The surface this binder covers is mostly helical, a patch where exposed aromatic side chains sit among charged ones. It belongs to an HTH iclR-type domain-containing protein, and the binder is a three-helix miniprotein of 81 residues.

Target sequence: MNSSVFYRKTISNVLKIFRVLKKAEDEGRGALTVSEIARESGLHKWTVSRTVDIWMSHFVESTVLEELEDIGLKIKLVRLSKPDITEEQILRGLNIRI

Starting binder: QEEVMEEFVAFERRMLQAFQNGEISEEAFESFMEELDQLFERFIEEQENADDQEEYERIMAAMHQAMMELERQFIEYLRRQ

Co-folded model of the target and the binder:
Amino acid sequence: MNSSVFYRKTISNVLKIFRVLKKAEDEGRGALTVSEIARESGLHKWTVSRTVDIWMSHFVESTVLEELEDIGLKIKLVRLSKPDITEEQILRGLNIRI
Amino acid sequence: QEEVMEEFVAFERRMLQAFQNGEISEEAFESFMEELDQLFERFIEEQENADDQEEYERIMAAMHQAMMELERQFIEYLRRQ
Repeated sequence: MNSSVFYRKTISNVLKIFRVLKKAEDEGRGALTVSEIARESGLHKWTVSRTVDIWMSHFVESTVLEELEDIGLKIKLVRLSKPDITEEQILRGLNIRI
Repeated sequence: QEEVMEEFVAFERRMLQAFQNGEISEEAFESFMEELDQLFERFIEEQENADDQEEYERIMAAMHQAMMELERQFIEYLRRQ
């Protein structure tokens, strides 16, 4: 529907991150760090972070790993909150939110 | 450095909300988002090429200043609507 460079780039980033998260769920790995997602998706970690927080919050959840706060580290873990969501449903949701 | 990223996300979310609320046109939203994205890509490249911590910190400060200027322009645009 929208063919702007911005929209196509955002959709591409969402799908790349989703596929990494979905594969991790299917393989039983569970939640991933932003750095793991960046490495496996080929996206920069800042791109992953902004995309997850702005465009994926309705089907992705983040949790802070509190065990490492004792040594001053905050590690945010990311996983699908809707593990059965499909790419078609994701694309439909993006159109509604825009 | 994580605080700068949080500020980026807050600003980007505010622009999206303004668009969803009908406060800016789709054309204006896309223009501001494209400028923010180009800023982001520039600073990603610069920080990946930084040689030491001092250079990295200068790059992050420059990124923060550029983002604040873009945010200032966005707020000015809203006031003129």

The structures here are computed, so every effect on binding is a prediction rather than a measurement. Each trial mutates the reference, meaning the best binder so far, and is compared with it.

## Trial 1: Glu12 and Phe40

Does Glu12Gln/Phe40Leu help or hurt binding? It is predicted to hurt. The binder's Glu12 forms a salt bridge with target Arg50 and rests against Ile54, while its Phe40 covers target Trp46, Thr47 and Arg50. The variant cannot be placed reliably, and either the lost charge or the lost ring could be responsible.

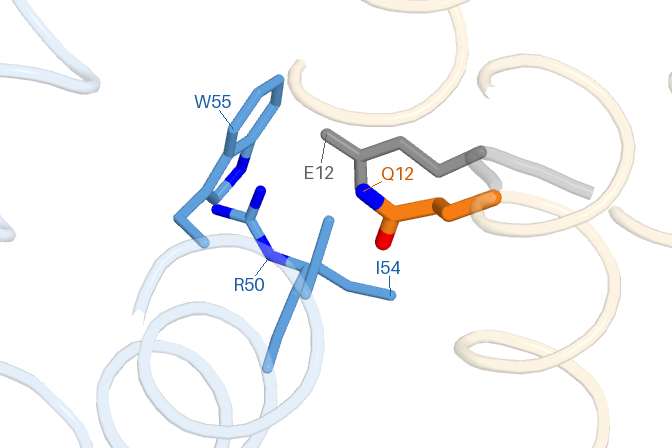
Glu12Gln near Arg50, Ile54 and Trp55, with the old side chain gray, the new one orange and target residues blue. Only one of the repeated predictions is pictured each time, with dashes for its possible hydrogen bonds; the text follows the consensus of the predictions, so the two can differ.

## Trial 2: Gln1 and Val9

Does Gln1Asp/Val9Lys make the binder hold on better? Yes, predicted binding goes up, and this becomes the reference. In helix 1, the new lysine keeps valine's contacts with target Arg50 and Ile54, adding a hydrogen bond to Ser49 and a salt bridge to Asp53, despite the like charge of Lys76 nearby.

Binder Glu12 also gains a hydrogen bond to target Trp55, while binder Arg13 loses one to the target backbone. Position 1 makes no lasting contact, so the lysine is the likelier contributor, though it is not tested alone.

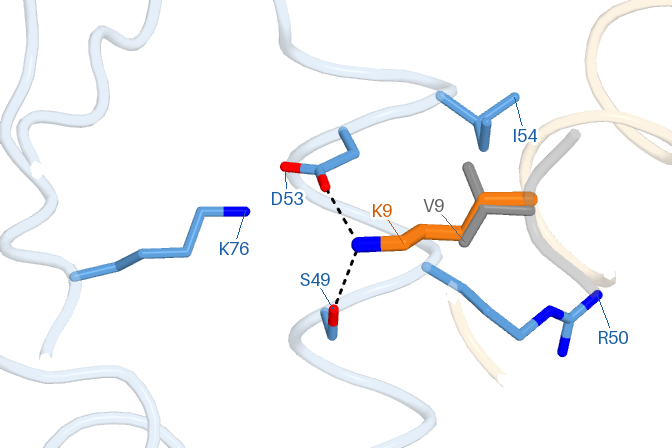
Val9Lys beside target Ser49, Arg50, Asp53, Ile54 and Lys76.

## Trial 3: Glu12 and Phe19

Does Glu12Asp/Phe19Glu leave affinity intact? No, predicted affinity drops. The shorter aspartate still pairs with target Arg50 but loses the hydrogen bond to Trp55. Binder position 19 gives up hydrophobic contact with target Ile96 and only grazes Ile98. Either loss could matter.

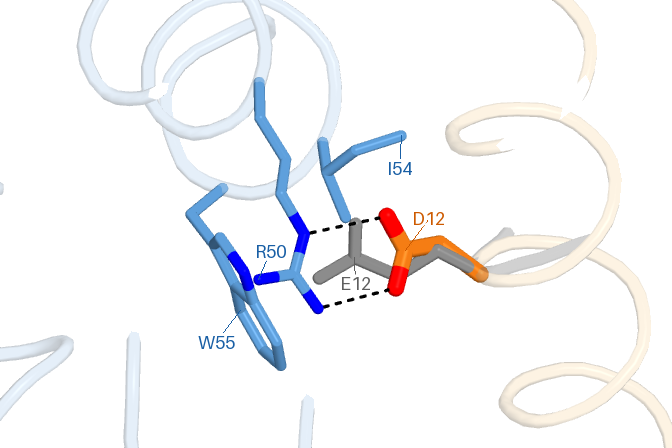
Glu12Asp beside target Arg50, Ile54 and Trp55.

## Trial 4: Glu12 and Ile44

Should Glu12Phe/Ile44Leu bind worse than the reference? Yes, it is predicted to be far worse, and no dependable bound arrangement emerges. Phenylalanine cannot supply glutamate's polar bonds to target Arg50 and Trp55, and leucine reshapes a side chain lying against target His44 and Trp46. The two effects cannot be separated.

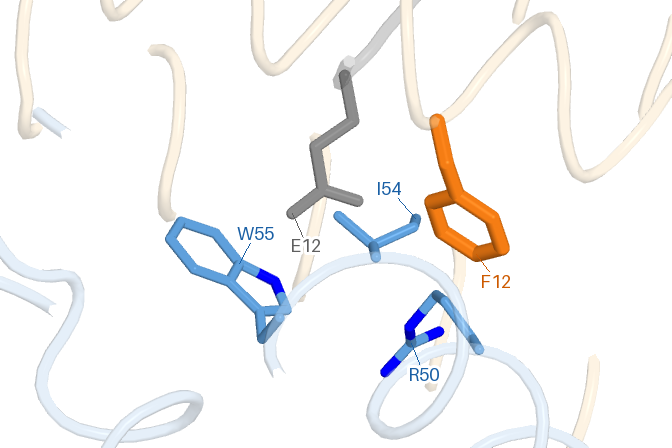
Glu12Phe with target Arg50, Ile54 and Trp55.

## Trial 5: Phe29

Is Phe29Val an upgrade? No, it is a predicted downgrade. The ring in helix 2 leans on target Ile96, whereas valine seems too short to keep a partner. Hydrogen bonds also disappear from binder Glu12 to target Trp55 and from binder Glu34 to the backbone of target Phe6.

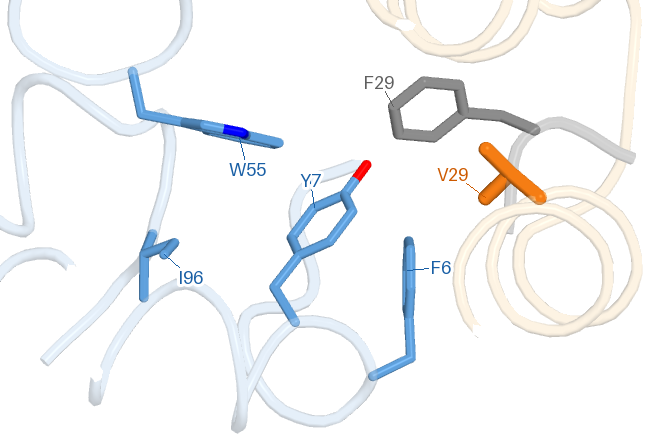
Phe29Val with target Phe6, Tyr7, Trp55 and Ile96.

## Trial 6: Glu2

Does Glu2Tyr help or hurt? Neither, by the prediction. Near the binder's N-terminus, glutamate only brushes target Lys74. Tyrosine lies against that lysine, but this peripheral contact apparently adds little.

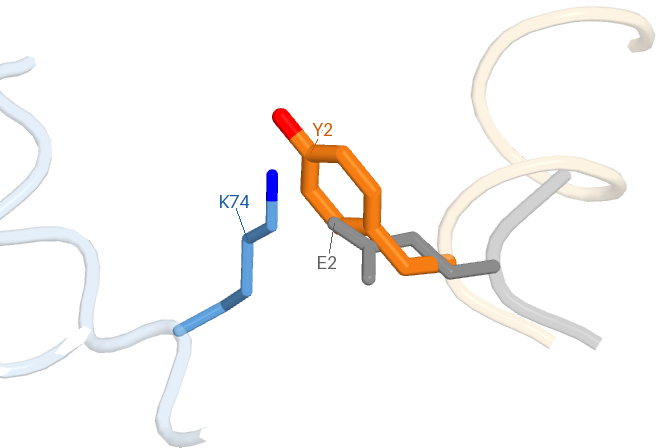
Glu2Tyr next to target Lys74.

## Trial 7: Phe40 and Glu48

Does Phe40Tyr/Glu48Leu improve binding? No, modelled binding stays about the same. Tyrosine keeps a ring against target Trp46 and Arg50, though contact with Thr47 goes, and leucine meets target His44 as glutamate does. Most of the packing survives, which may explain the tolerance.

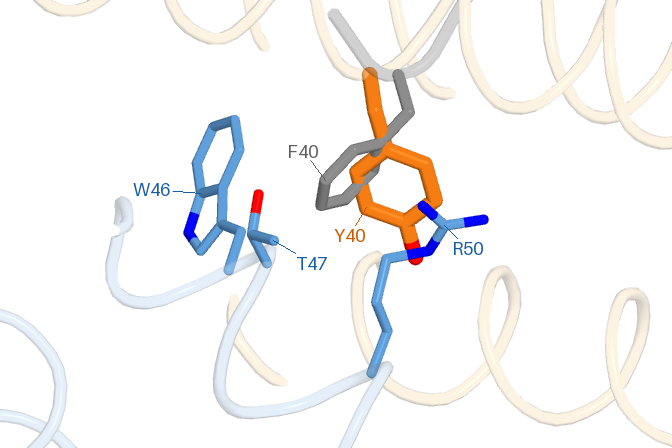
Phe40Tyr with target Trp46, Thr47 and Arg50.

## Trial 8: Gln47

Does Gln47Asp preserve affinity? Yes, predicted affinity is intact. Although shorter and charged, aspartate does both of glutamine's jobs in helix 2, hydrogen bonding to target His44 and touching Trp46.

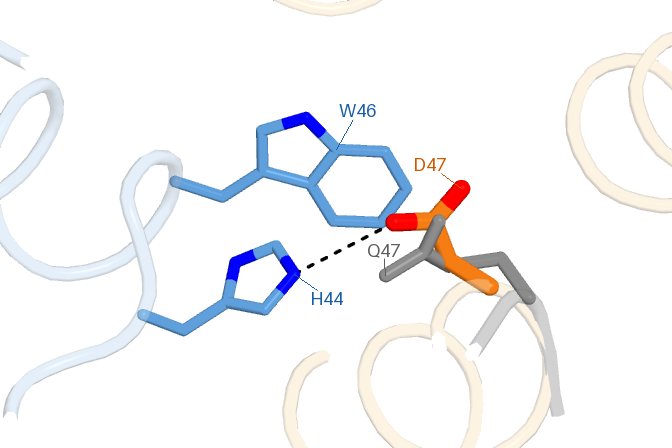
Gln47Asp beside target His44 and Trp46.

## Trial 9: Met5

Should Met5Leu weaken binding? No, it is expected to roughly match the reference. Both hydrophobic side chains rest on target Trp46. Binder Glu34 loses its hydrogen bond to the backbone of target Phe6, at no evident cost.

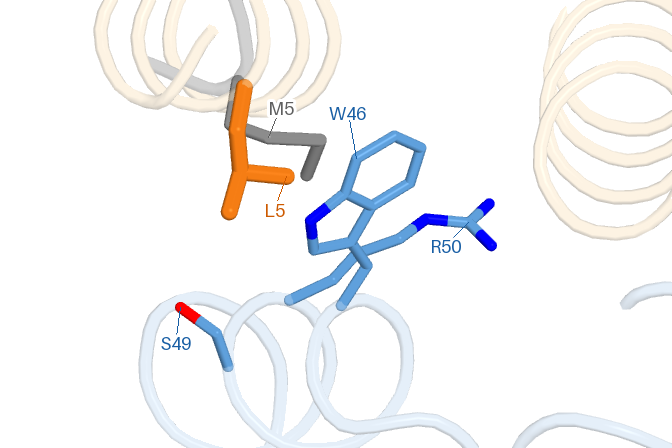
Met5Leu near target Trp46, Ser49 and Arg50.

## Trial 10: Glu2

Is Glu2Ile a step up? No, it is a step down in predicted binding. Isoleucine turns a glancing contact with target Lys74 into a fuller one, much as tyrosine does without penalty. The contacts do not explain the difference.

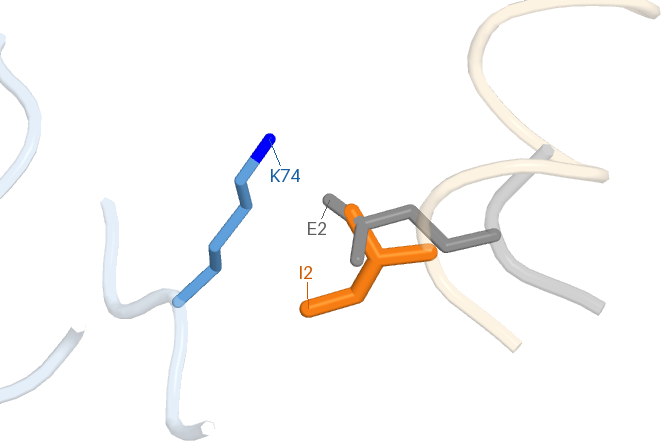
Glu2Ile next to target Lys74.

## Trial 11: Glu30

Does Glu30Val hurt or help? It helps predicted binding and is carried into the new reference. This helix 2 position switches from target Ser4 to Tyr7, whose ring plausibly suits a compact hydrophobic neighbor. Binder Glu26 gains a hydrogen bond to that tyrosine, and binder Glu34 trades its hydrogen bond with target Phe6 for packing.

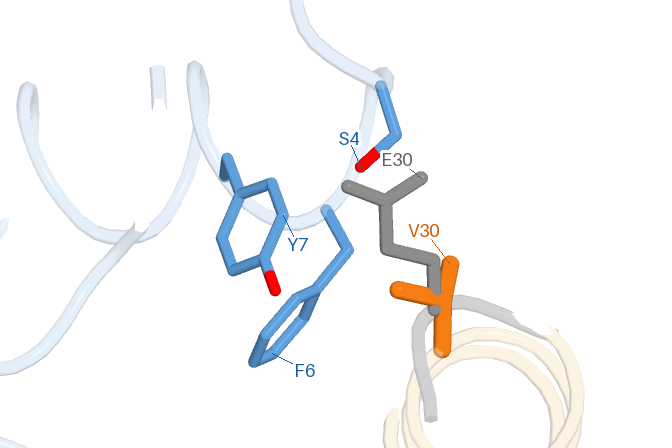
Glu30Val with target Ser4, Phe6 and Tyr7.

## Trial 12: Phe40

Does Phe40Lys tighten binding? No, computed binding is far worse, and the binder's placement becomes uncertain. The mutation removes a ring from target Trp46 and Arg50 and would put a positive charge beside that arginine. Lost packing and repulsion probably both contribute.

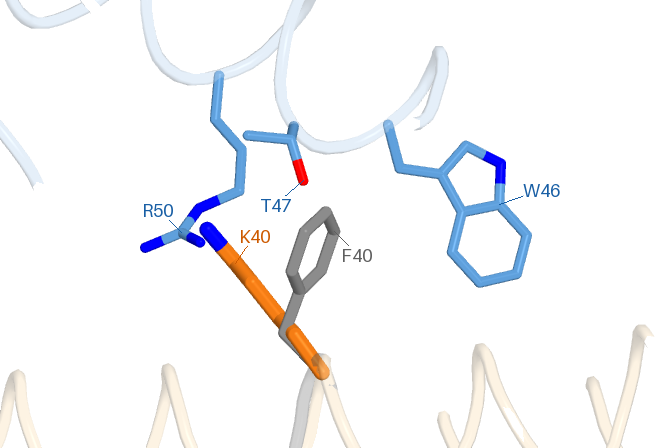
Phe40Lys laid onto the earlier design's pose, with target Trp46, Thr47 and Arg50.

## Trial 13: Met33

Does affinity survive Met33Gly? Yes, it is predicted to hold. Methionine sits against target Phe6, which glycine hardly reaches. That contact seems dispensable, and even glycine's tendency to loosen helices brings no clear penalty.

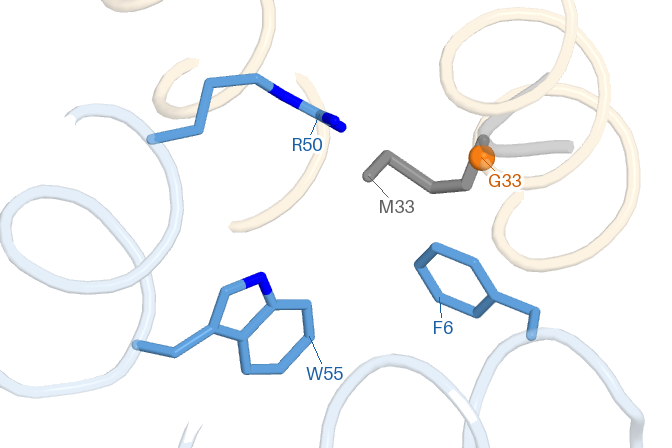
Met33Gly near target Phe6, Arg50 and Trp55.

## Trial 14: Glu12 and Gln47

Should Glu12Trp/Gln47Thr bind less well than the reference? Yes, far less well in the prediction. Tryptophan touches target Arg50 and Ile54 but cannot form the salt bridge. Threonine loses the hydrogen bond to target His44 and most contact with Trp46. New contacts elsewhere, including binder Met33 on target Trp55, do not compensate, and neither mutation can be blamed alone.

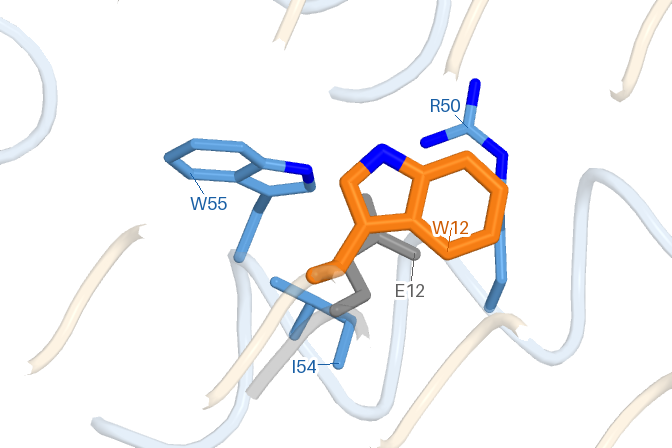
Glu12Trp with target Arg50, Ile54 and Trp55.

## Trial 15: Phe19 and Asp37

Is Phe19Tyr/Asp37Ile an upgrade? No, it is a large predicted downgrade. Binder position 19 goes from skimming target Tyr7 and Arg97 to hydrogen bonding with the backbone of Ile98. Binder position 37 exchanges its salt bridge to target Arg50 for contact with Phe6. That lost charge pair is the likelier cause, although it is not isolated.

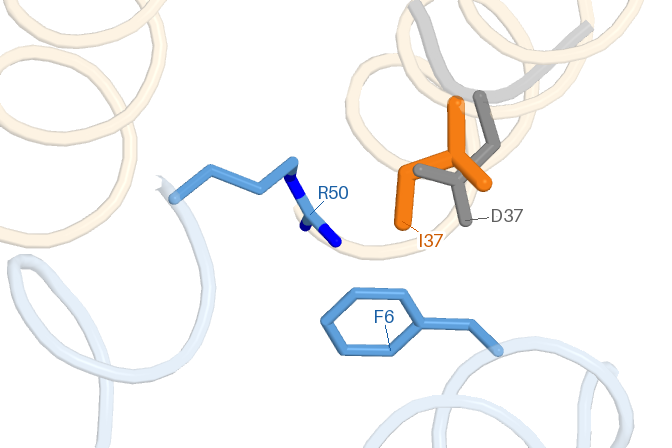
Asp37Ile beside target Phe6 and Arg50.

## Trial 16: Lys9

Does Lys9His help or hurt the binder? It hurts predicted binding. Histidine keeps the hydrogen bond to target Ser49 and contact with Arg50 and Asp53 but, being shorter and mostly neutral, loses the salt bridge. Binder Arg13 pairs with target Asp53 instead, apparently without making up the loss.

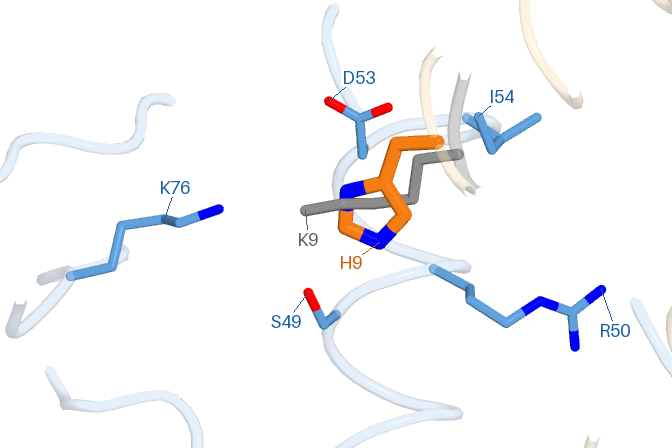
Lys9His with target Ser49, Arg50, Asp53, Ile54 and Lys76.

## Trial 17: Met5 and Phe43

Does Met5Leu/Phe43Met make binding stronger? Yes, predicted binding rises, and both mutations join the reference. Leucine keeps position 5 on target Trp46, while flexible methionine settles against that same ring, which binder Phe43 scarcely reaches. Binder Glu48 gains a hydrogen bond to target His44, though binder Met63 leaves the tryptophan. Met5Leu alone is neutral on an earlier reference, which points to Phe43Met or the combination.

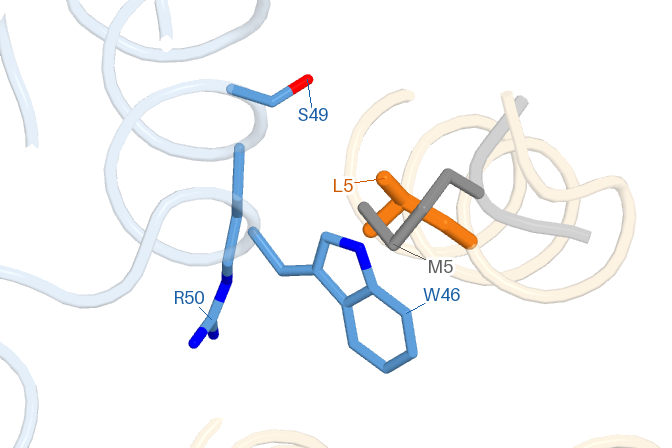
Met5Leu with target Trp46, Ser49 and Arg50.

## Trial 18: Ala66

Does Ala66Leu leave affinity intact? Yes, computed affinity is about the same. Neither side chain at this helix 3 position engages the target steadily, so the extra bulk probably has nothing to grip.

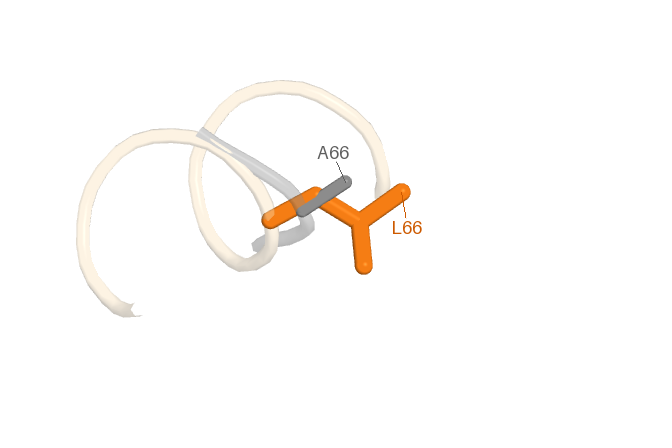
Ala66Leu, with no target residue close enough to draw.

## Trial 19: Gln73

Should Gln73Lys bind worse than the reference? No, it is expected to bind about as well. Also in helix 3, this position has no lasting target partner with or without the added charge.

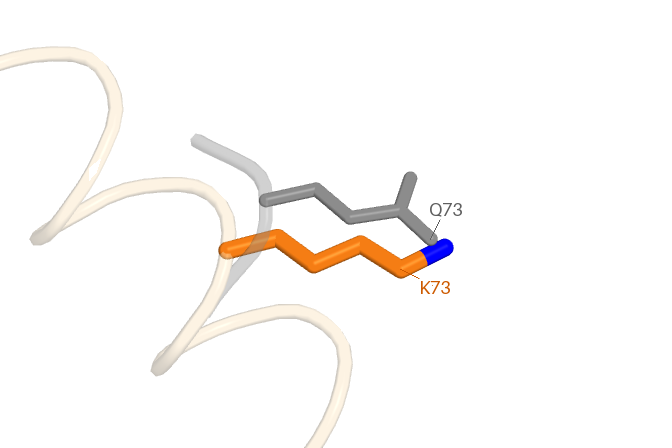
Gln73Lys, with no target residue near enough to show.

## What this target wants

The best design comes from trial 17 and carries Gln1Asp/Met5Leu/Val9Lys/Glu30Val/Phe43Met. It is predicted to bind far better than the start, with a confidently modelled interface.

Final binder: DEEVLEEFKAFERRMLQAFQNGEISEEAFVSFMEELDQLFERMIEEQENADDQEEYERIMAAMHQAMMELERQFIEYLRRQ

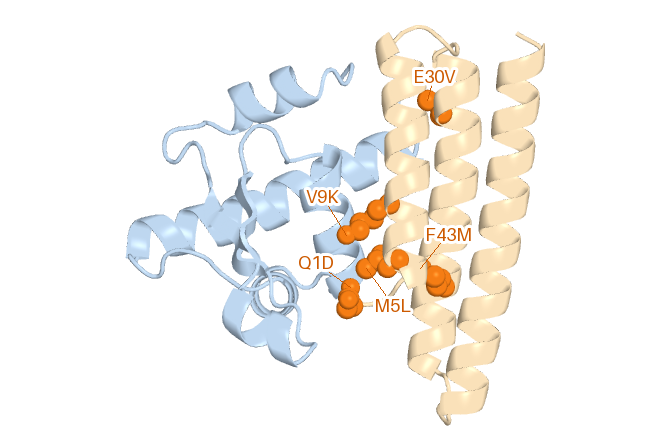
The final complex, with the target pale blue, the binder pale orange and side chains that differ from the start as orange spheres.

The predictions favor matched charges at the center of the site: binder Glu12 and Asp37 pairing with target Arg50, and a lysine at binder position 9 reaching target Asp53 and Ser49. Around target Trp46, they favor an aromatic ring at binder position 40, supported by hydrophobic side chains at 5, 43 and 44. Earlier in helix 2, they favor keeping the large Phe29 and placing valine at 30 against target Tyr7.

The changes to avoid are a positive charge at binder position 40, valine at 29, histidine at 9 and, for unclear reasons, isoleucine at 2. Replacing Glu12 or Asp37 also looks risky: every such variant has weaker predicted binding, although each carries a second mutation.